# Mutating a minibinder against an XRE-family transcriptional regulator

A helical phenylalanine, flanked by other aromatic side chains, marks the binding site on this target, a Micromonosporaceae transcriptional regulator with an XRE-family helix-turn-helix domain.

Target sequence: MASGNPTVRRRRLGLILRLMRTDAGLTGEEVGKRLERSDSWVSRVETARQALRPRDLRDLLSLYGVTNPDIHRELEMLARDSKERRWWSHFGSSITGPYASYIGFEDEGTSLLCFDAAVINGLLQTEEYAKALNSQAIPRLTAEESDRLVEIRLTRQRRLVGDKPLKLWAVMDEAVLRRCFAGPEVQRTQLLHLVDVTLRSPHVSIQILPLVHALHPGMTASFTIIEFPPPDQPIVFNEAVNGMSVEDDTDAHRYRLVFDELRAASLSKAESLKLIRDMVHQIV

Starting 64-residue binder: MRRRRSRKERERRLLKFLKIAINSGDGATRRSALRRARKEEFAIFLDDDDDDDDALAAFLLRFL

A model of the two together, with the target as the first chain:
Amino acid sequence: MASGNPTVRRRRLGLILRLMRTDAGLTGEEVGKRLERSDSWVSRVETARQALRPRDLRDLLSLYGVTNPDIHRELEMLARDSKERRWWSHFGSSITGPYASYIGFEDEGTSLLCFDAAVINGLLQTEEYAKALNSQAIPRLTAEESDRLVEIRLTRQRRLVGDKPLKLWAVMDEAVLRRCFAGPEVQRTQLLHLVDVTLRSPHVSIQILPLVHALHPGMTASFTIIEFPPPDQPIVFNEAVNGMSVEDDTDAHRYRLVFDELRAASLSKAESLKLIRDMVHQIV
Amino acid sequence: MRRRRSRKERERRLLKFLKIAINSGDGATRRSALRRARKEEFAIFLDDDDDDDDALAAFLLRFL
Repeated sequence: MASGNPTVRRRRLGLILRLMRTDAGLTGEEVGKRLERSDSWVSRVETARQALRPRDLRDLLSLYGVTNPDIHRELEMLARDSKERRWWSHFGSSITGPYASYIGFEDEGTSLLCFDAAVINGLLQTEEYAKALNSQAIPRLTAEESDRLVEIRLTRQRRLVGDKPLKLWAVMDEAVLRRCFAGPEVQRTQLLHLVDVTLRSPHVSIQILPLVHALHPGMTASFTIIEFPPPDQPIVFNEAVNGMSVEDDTDAHRYRLVFDELRAASLSKAESLKLIRDMVHQIV
Repeated sequence: MRRRRSRKERERRLLKFLKIAINSGDGATRRSALRRARKEEFAIFLDDDDDDDDALAAFLLRFL
């Protein structure tokens, strides 16, 4: 059955299989011979230029000494689309490899700590705010592309509700909330949404880093810390000029300290809520 | 100044975490190792220029 974006998953699988082969001390020629294939076939599999049948994957894993059934299951999922188990795979080409990976980490997380330096985090966006953000894209999005991206952002928000909701702690630069790029009505609705979420959702905390008397070296770029069930370490995603980067594990702990300092420099949750309400009344 | 890991260093770490997952009998340890492996894969593919022409993905990643 055809999948939405199989090239990305095959690239991941190809990398893993190459690493397993070289670790086993096998050449592509040796592997090709044992599977009654060519060394060029092995190369095409490892570079994602050859689709891998389930039987071929099983034969490769057996050859590499991989017998753990959970590992087999994980690699089989990479070899085929598992969109029935993950909602974002239903969006196909609208969600690419890196973004799909991010959503996967977000989905597995227990807590998300973010600092917003530019725009409100997608987990807190209204539909119209998200549409307005999409209109800033370069190159320009088609209406169909924009609608699908909005749907994706809204669907991600499902993690904030349900039996085990994602705990969210968002620290926002005050400038983010004052930047009215979407027009006054969209801005007002977005700010009212933040108020509403704060009041209805005890697992969502919002604090504002104020313009007056707040200057912290960590406020220059947006970042997201995703926490996972013990004993896993957090993963930190940093928004950079050239796109997103992911921080090394040793550096991830520094971002937790930076976040704590940004939070300490911010208005309390109650003061932040009051400021948001004041901003709503000030919009012309 | 923070040093970025080279692609070879990330591949070594990816293989390390895969080996931990393969050899683990403990489910929590296996899940943790697989997540770490996925993080290394993610970092490798973020730096991969072959994906750089997808303006839609770049926009989404710039504004989470």

That phenylalanine, target Phe105, lies against the binder's second helix. The first helix covers target Leu15 and Leu19, while the third helix and tail reach target Tyr99, Leu133 and Arg153. All structures are computed, and each change in binding reflects how a prediction rates the variant's interface, not a measurement. Each step mutates the parent, the best binder so far, and is compared with it.

## Phe42 to Tyr and Leu60 to Phe

This variant's predicted affinity for the target decreases. In the parent, Phe42 sits among target Pro98, Phe105, Phe237 and Val246, and Leu60 rests on target Tyr99 and Leu149. The variant cannot be placed reliably, so its contacts are unknown. A hydroxyl may suit the nonpolar pocket poorly, or the new ring at 60 may fit badly.

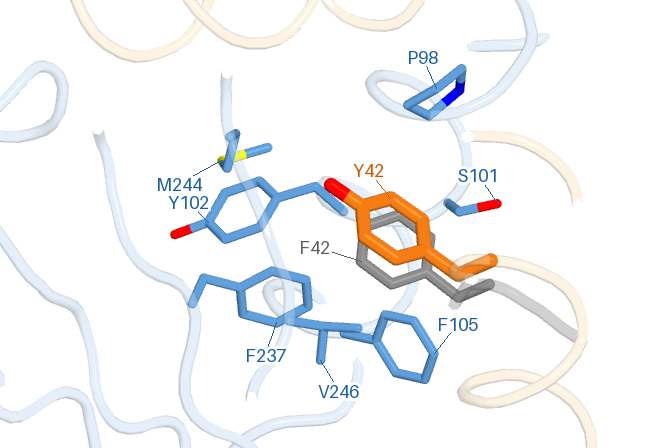
Phe42 to Tyr near Pro98, Phe105 and Phe237, with the old side chain gray, the new one orange and target residues blue. Only one of the repeated predictions is pictured each time, with dashes for its possible hydrogen bonds; the discussion ignores those that don't recur across predictions.

## Ala57 to Ser and Leu64 to Ile

After these mutations, the binder is expected to bind as before. Ser57 only grazes target Thr96, which alanine leaned on. The terminal Ile64 keeps leucine's packing against target Tyr102 and Met244 and its backbone hydrogen bonds, adding one to Glu239. An equally large hydrophobe apparently serves here. The parent stays.

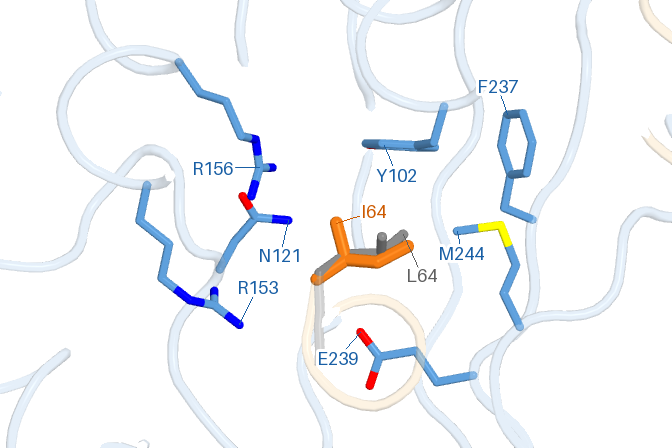
Leu64 to Ile beside target Tyr102, Arg153 and Met244.

## Arg38 to Ser and Glu41 to Leu

With both applied, predicted binding is enhanced. Arg38 paired with target Glu108 but lay near the like charges of Arg12 and Arg86; serine removes attraction and repulsion together, while still touching Phe105. Leu41 trades a salt bridge with target Arg12 for packing on that residue and Leu78. Less repulsion, more nonpolar contact or both may explain the gain. This variant becomes the parent.

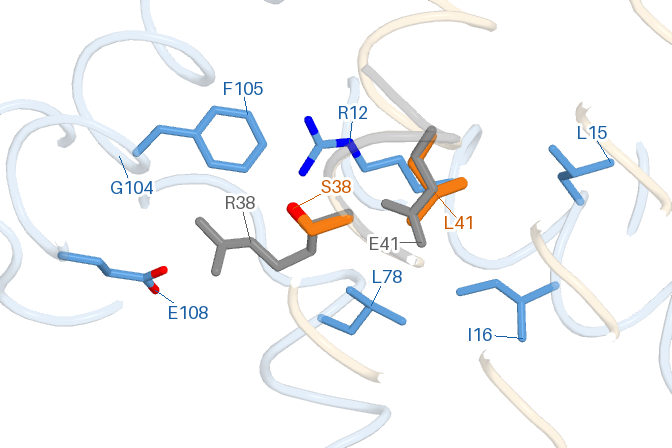
Arg38 to Ser and Glu41 to Leu near target Arg12, Leu78, Phe105 and Glu108.

## Glu11 to Ala and Arg13 to Phe

The variant's computed affinity falls sharply. On the first helix, Glu11 paired with target Arg18 and packed against Leu15 and Leu19, while Arg13 paired with target Asp249. Neither replacement can form a salt bridge, and no dependable binding arrangement emerges. These charges may help position the helix, though their separate roles are unresolved.

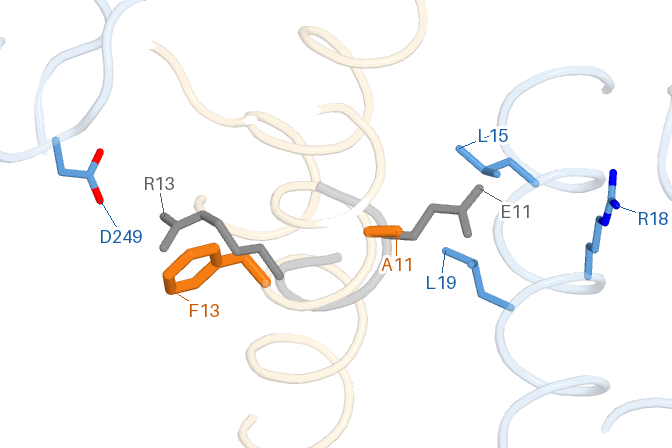
Glu11 to Ala and Arg13 to Phe near target Leu15, Arg18, Leu19 and Asp249.

## Lys39 to Val and Phe59 to Trp

After this pair, the binder is predicted to bind more tightly. Val39 gives up lysine's polar links to target Glu247 and Asp249, but keeps Ile235 and Val246 and reaches Phe105. On the third helix, Trp59 retains the packing on target Leu133, Asn134 and Ala137, extends to Gln136 and hydrogen-bonds to Asn134, something a phenyl ring cannot do. Either mutation could contribute, and both carry forward.

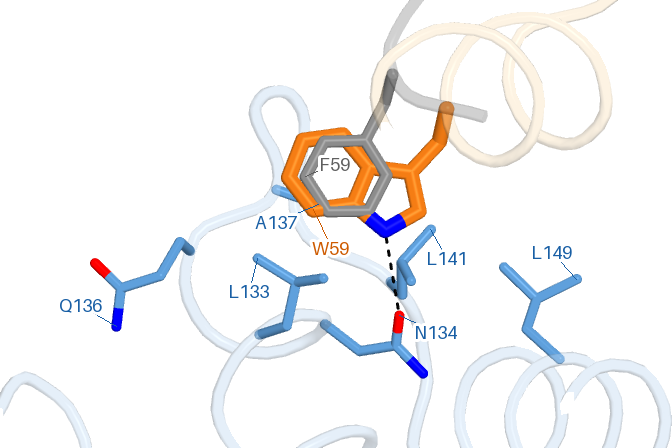
Phe59 to Trp against target Leu133, Asn134, Gln136 and Ala137.

## Phe45 to Leu and Leu60 to Ile

With these applied, modelled binding is reduced. Leu45, on the second helix, still meets target Arg11 and Arg12 but no longer reaches the target's Leu15. Ile60 keeps target Tyr99 and Leu149 yet loses Arg153, and the binder's Leu64 loses backbone hydrogen bonds to Arg153 and Glu239. Isoleucine's branching near the backbone may fit this helical position less well.

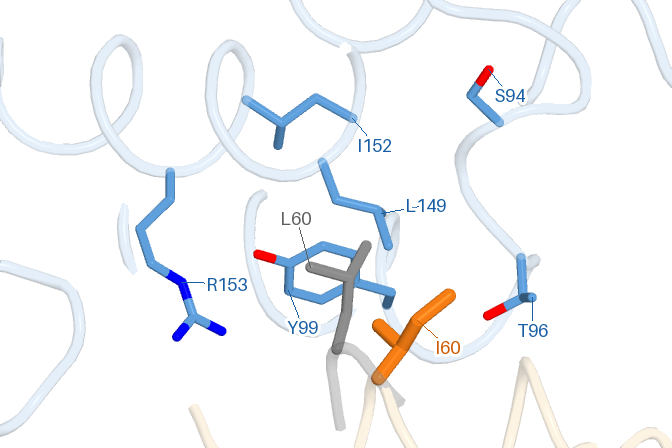
Leu60 to Ile among target Tyr99, Leu149 and Arg153.

## Leu15 to Phe and Asp52 to Glu

Predicted affinity decreases for this variant. The binder's Phe15 adds target Met20 to leucine's contacts with Leu19 and Asp23, but nearby binder Lys19 loses its salt bridge to Asp23. Loop position 52 makes no lasting contact with either side chain. The larger ring may cost a neighbour more than it gains.

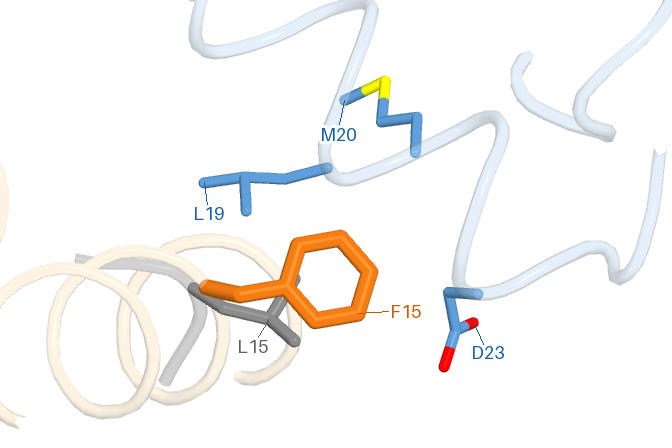
Binder Leu15 to Phe beside target Leu19, Met20 and Asp23.

## Ile44 to Lys and Trp59 to Glu

After these mutations, the binder is expected to bind more loosely. Lys44 packs on target Leu15 as isoleucine did, though it brings a charge to that nonpolar contact. Glu59 abandons tryptophan's packing and hydrogen bond, merely brushing target Ile138. Uncovering the patch around target Leu133 is the more evident explanation.

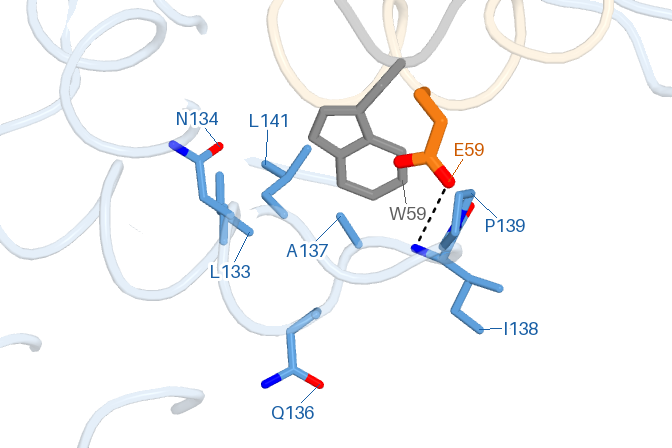
Trp59 to Glu near target Leu133, Asn134 and Ile138.

## Phe42 to Met and Phe45 to Glu

With this pair applied, computed binding is enhanced. Flexible Met42 stays in the pocket lined by target Phe105 and Phe237, releasing Met244 and reaching Tyr102. Where Phe45 packed against target arginines, Glu45 forms a salt bridge with Arg12 and touches Pro98. Binder Arg5 and Arg10 also pair with target Glu247. Pocket fit and charge matching may both help, and the variant becomes the parent.

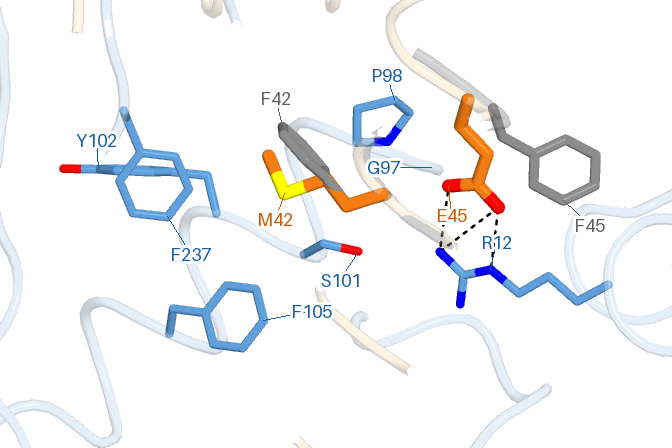
Phe42 to Met and Phe45 to Glu near target Arg12, Pro98, Tyr102 and Phe105.

## Ala57 to Asp and Phe63 to Tyr

The variant's modelled affinity is maintained. Alanine at 57 scarcely meets the target, whereas aspartate hydrogen-bonds to the backbone of Thr96 and Tyr99. Tyr63, in the tail, reproduces phenylalanine's packing on target Val119 and Leu133. The new bonds bring no net gain, perhaps because aspartate must shed water to make them. The parent is retained.

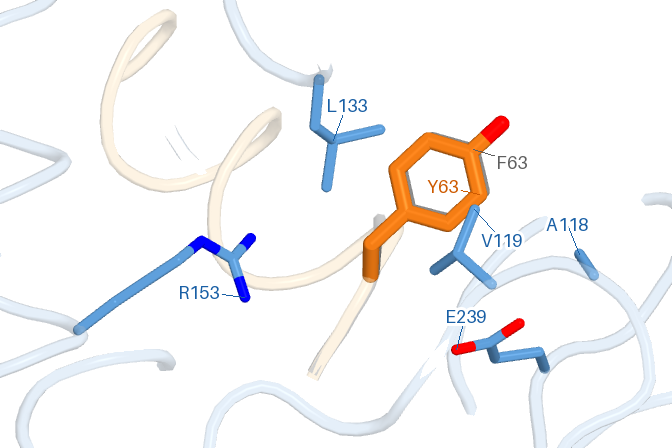
Phe63 to Tyr beside target Val119, Leu133 and Arg153.

## Arg4 to Glu and Arg35 to Ile

After these mutations, the binder is predicted to bind more loosely. Glu4, in the opening loop, loses arginine's hydrogen bond to target Asn242. Arg35 bridged target Glu108 and Asp232 and lay against Phe228; isoleucine only packs on Asp232. Both mutations remove positive charge near acidic target residues, a plausible source of the loss.

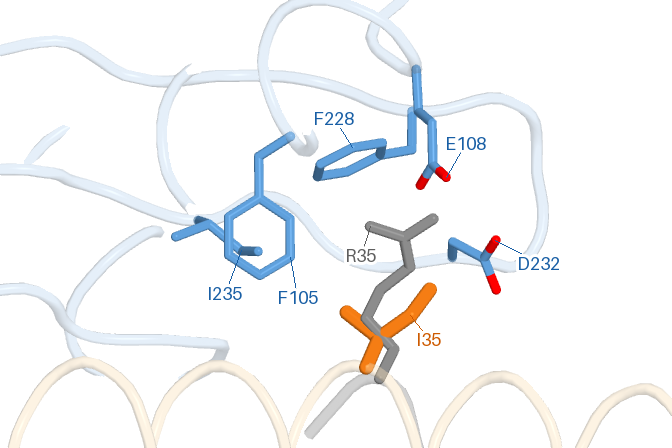
Arg35 to Ile near target Glu108, Phe228 and Asp232.

## Arg2 to Gln and Phe63 to Met

With both applied, binding is expected to be maintained. Position 2 has no persistent partner before or after. Met63 loses target Val119 but keeps Leu133 and the backbone hydrogen bond to Arg153, suggesting that a ring is dispensable. Binder Leu64 also loses backbone bonds to Arg153 and Glu239 without evident cost. Neither mutation is kept.

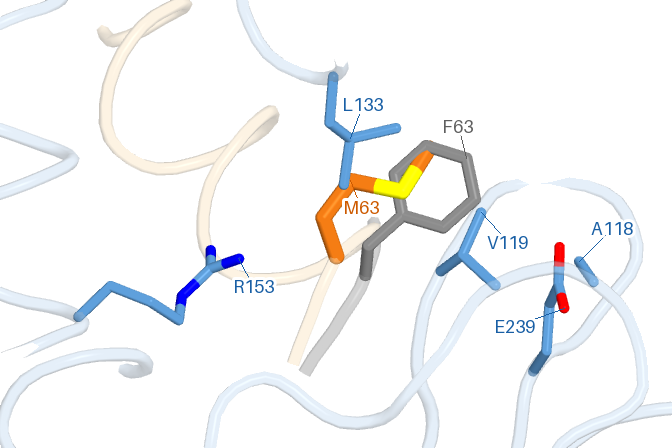
Phe63 to Met beside target Val119, Leu133 and Arg153.

## Arg2 to Lys and Leu41 to Phe

Predicted affinity is essentially unchanged. Lys2 makes only glancing contact with target Asp251 and Arg254. Phe41 keeps target Arg12 and Leu78 and adds Leu15 and Ile16, but binder Ile44 loses its contact with target Leu15. The ring seems to redistribute packing more than improve it, and the parent stands.

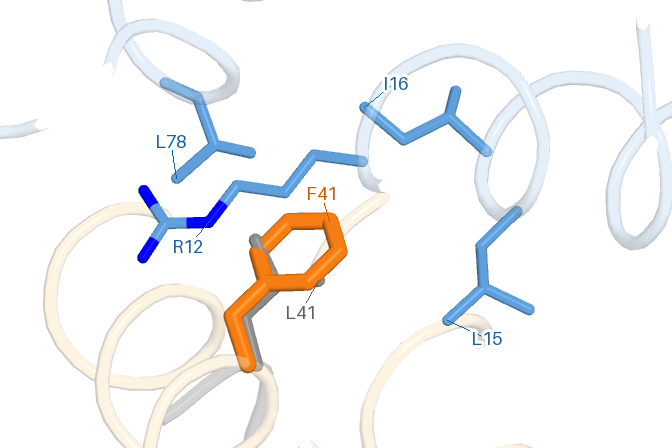
Leu41 to Phe among target Arg12, Leu15, Ile16 and Leu78.

## Glu45 to Arg and Phe63 to Leu

After this pair, the binder is expected to bind more loosely. Arg45 forfeits the salt bridge with target Arg12 and just skims Val8, while binder Met42 slips away from target Tyr102 and Phe105. Leu63 preserves phenylalanine's contacts, so the charge reversal beside an arginine is the likelier cause.

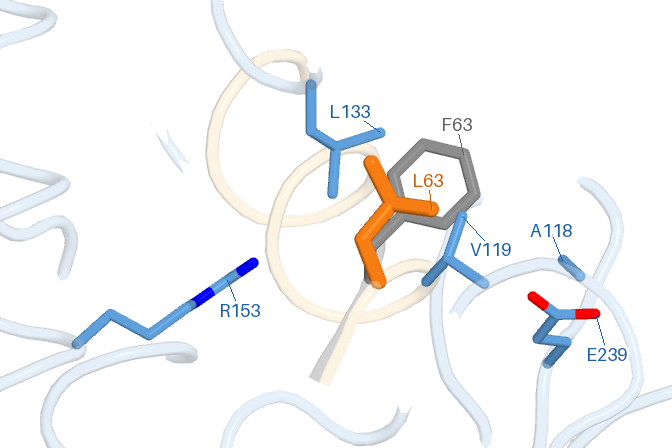
Phe63 to Leu beside target Val119, Leu133 and Arg153.

## Leu56 to Val and Leu60 to Arg

With these applied, predicted binding is maintained. On the third helix, Val56 keeps target Glu145 and Leu149. Arg60 loses target Ile152 and Arg153, but still packs on Tyr99 and Leu149 and hydrogen-bonds to the backbone of Ser93 and Ser94. These bonds may supply a compensation that isoleucine could not. The parent remains.

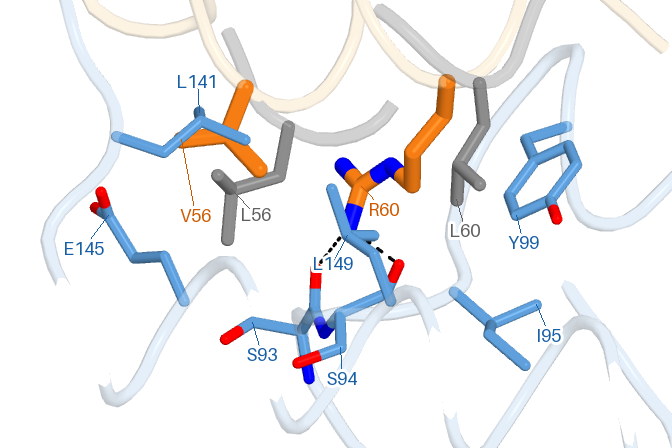
Leu60 to Arg and Leu56 to Val near target Ser93, Ser94, Tyr99 and Leu149.

## Leu41 to Gly and Leu64 to Val

The variant's computed affinity drops steeply. Gly41 loses target Leu78, hardly meets Arg12 and may destabilize the second helix. Val64 keeps target Tyr102 and Gly122, but loses Met244 and the backbone bonds to Arg153, Arg156 and Glu239. Both positions tolerated other large hydrophobes, so lost bulk at either or both is the probable cause.

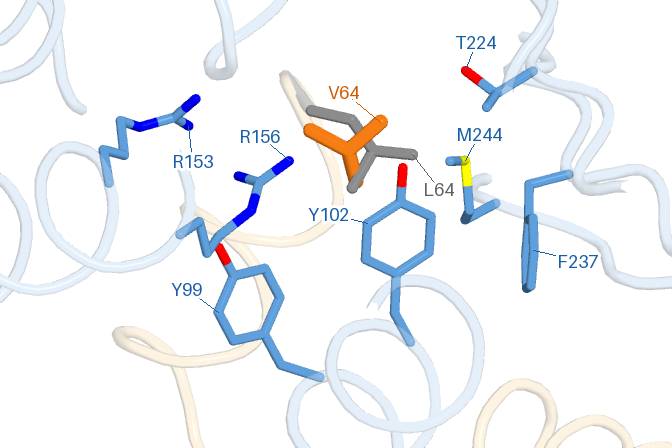
Leu64 to Val near target Tyr102, Arg153, Arg156 and Met244.

## What the predictions favor

The best design carries Ser38, Val39, Leu41, Met42, Glu45 and Trp59. Its interface is modelled confidently, and it is predicted to bind far better than the starting binder.

Final sequence: MRRRRSRKERERRLLKFLKIAINSGDGATRRSALRRASVELMAIELDDDDDDDDALAAWLLRFL

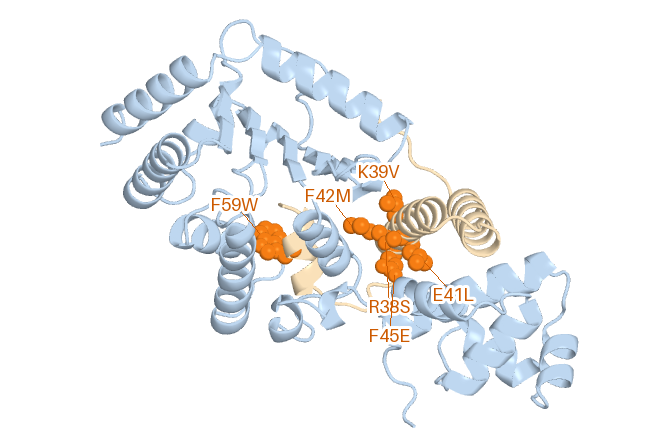
The final complex, with the target pale blue, the binder pale orange and side chains differing from the start as orange spheres.

Because mutations came in pairs, preferences at single positions remain inferences. The predictions favor a largely nonpolar second helix around target Phe105, with a small residue at 38, valine at 39 and methionine at 42. Leucine or phenylalanine at 41 covers target Leu78. Farther along, they favor tryptophan at 59 against target Leu133 and Asn134, leucine or arginine at 60, and leucine or isoleucine at 64. Positions 2, 57 and 63 appear more permissive.

Around this core, the favored charges complement the target: Glu45 faces its Arg12, Glu11 its Arg18, Arg35 its Glu108 and Asp232, and Arg13 its Asp248 and Asp249. The predictions argue against removing these pairings, placing arginine near target Arg12, shrinking 41 or 64, and putting an acid at 59. They also give reason for caution with tyrosine at 42, phenylalanine at binder position 15, and phenylalanine or isoleucine at 60.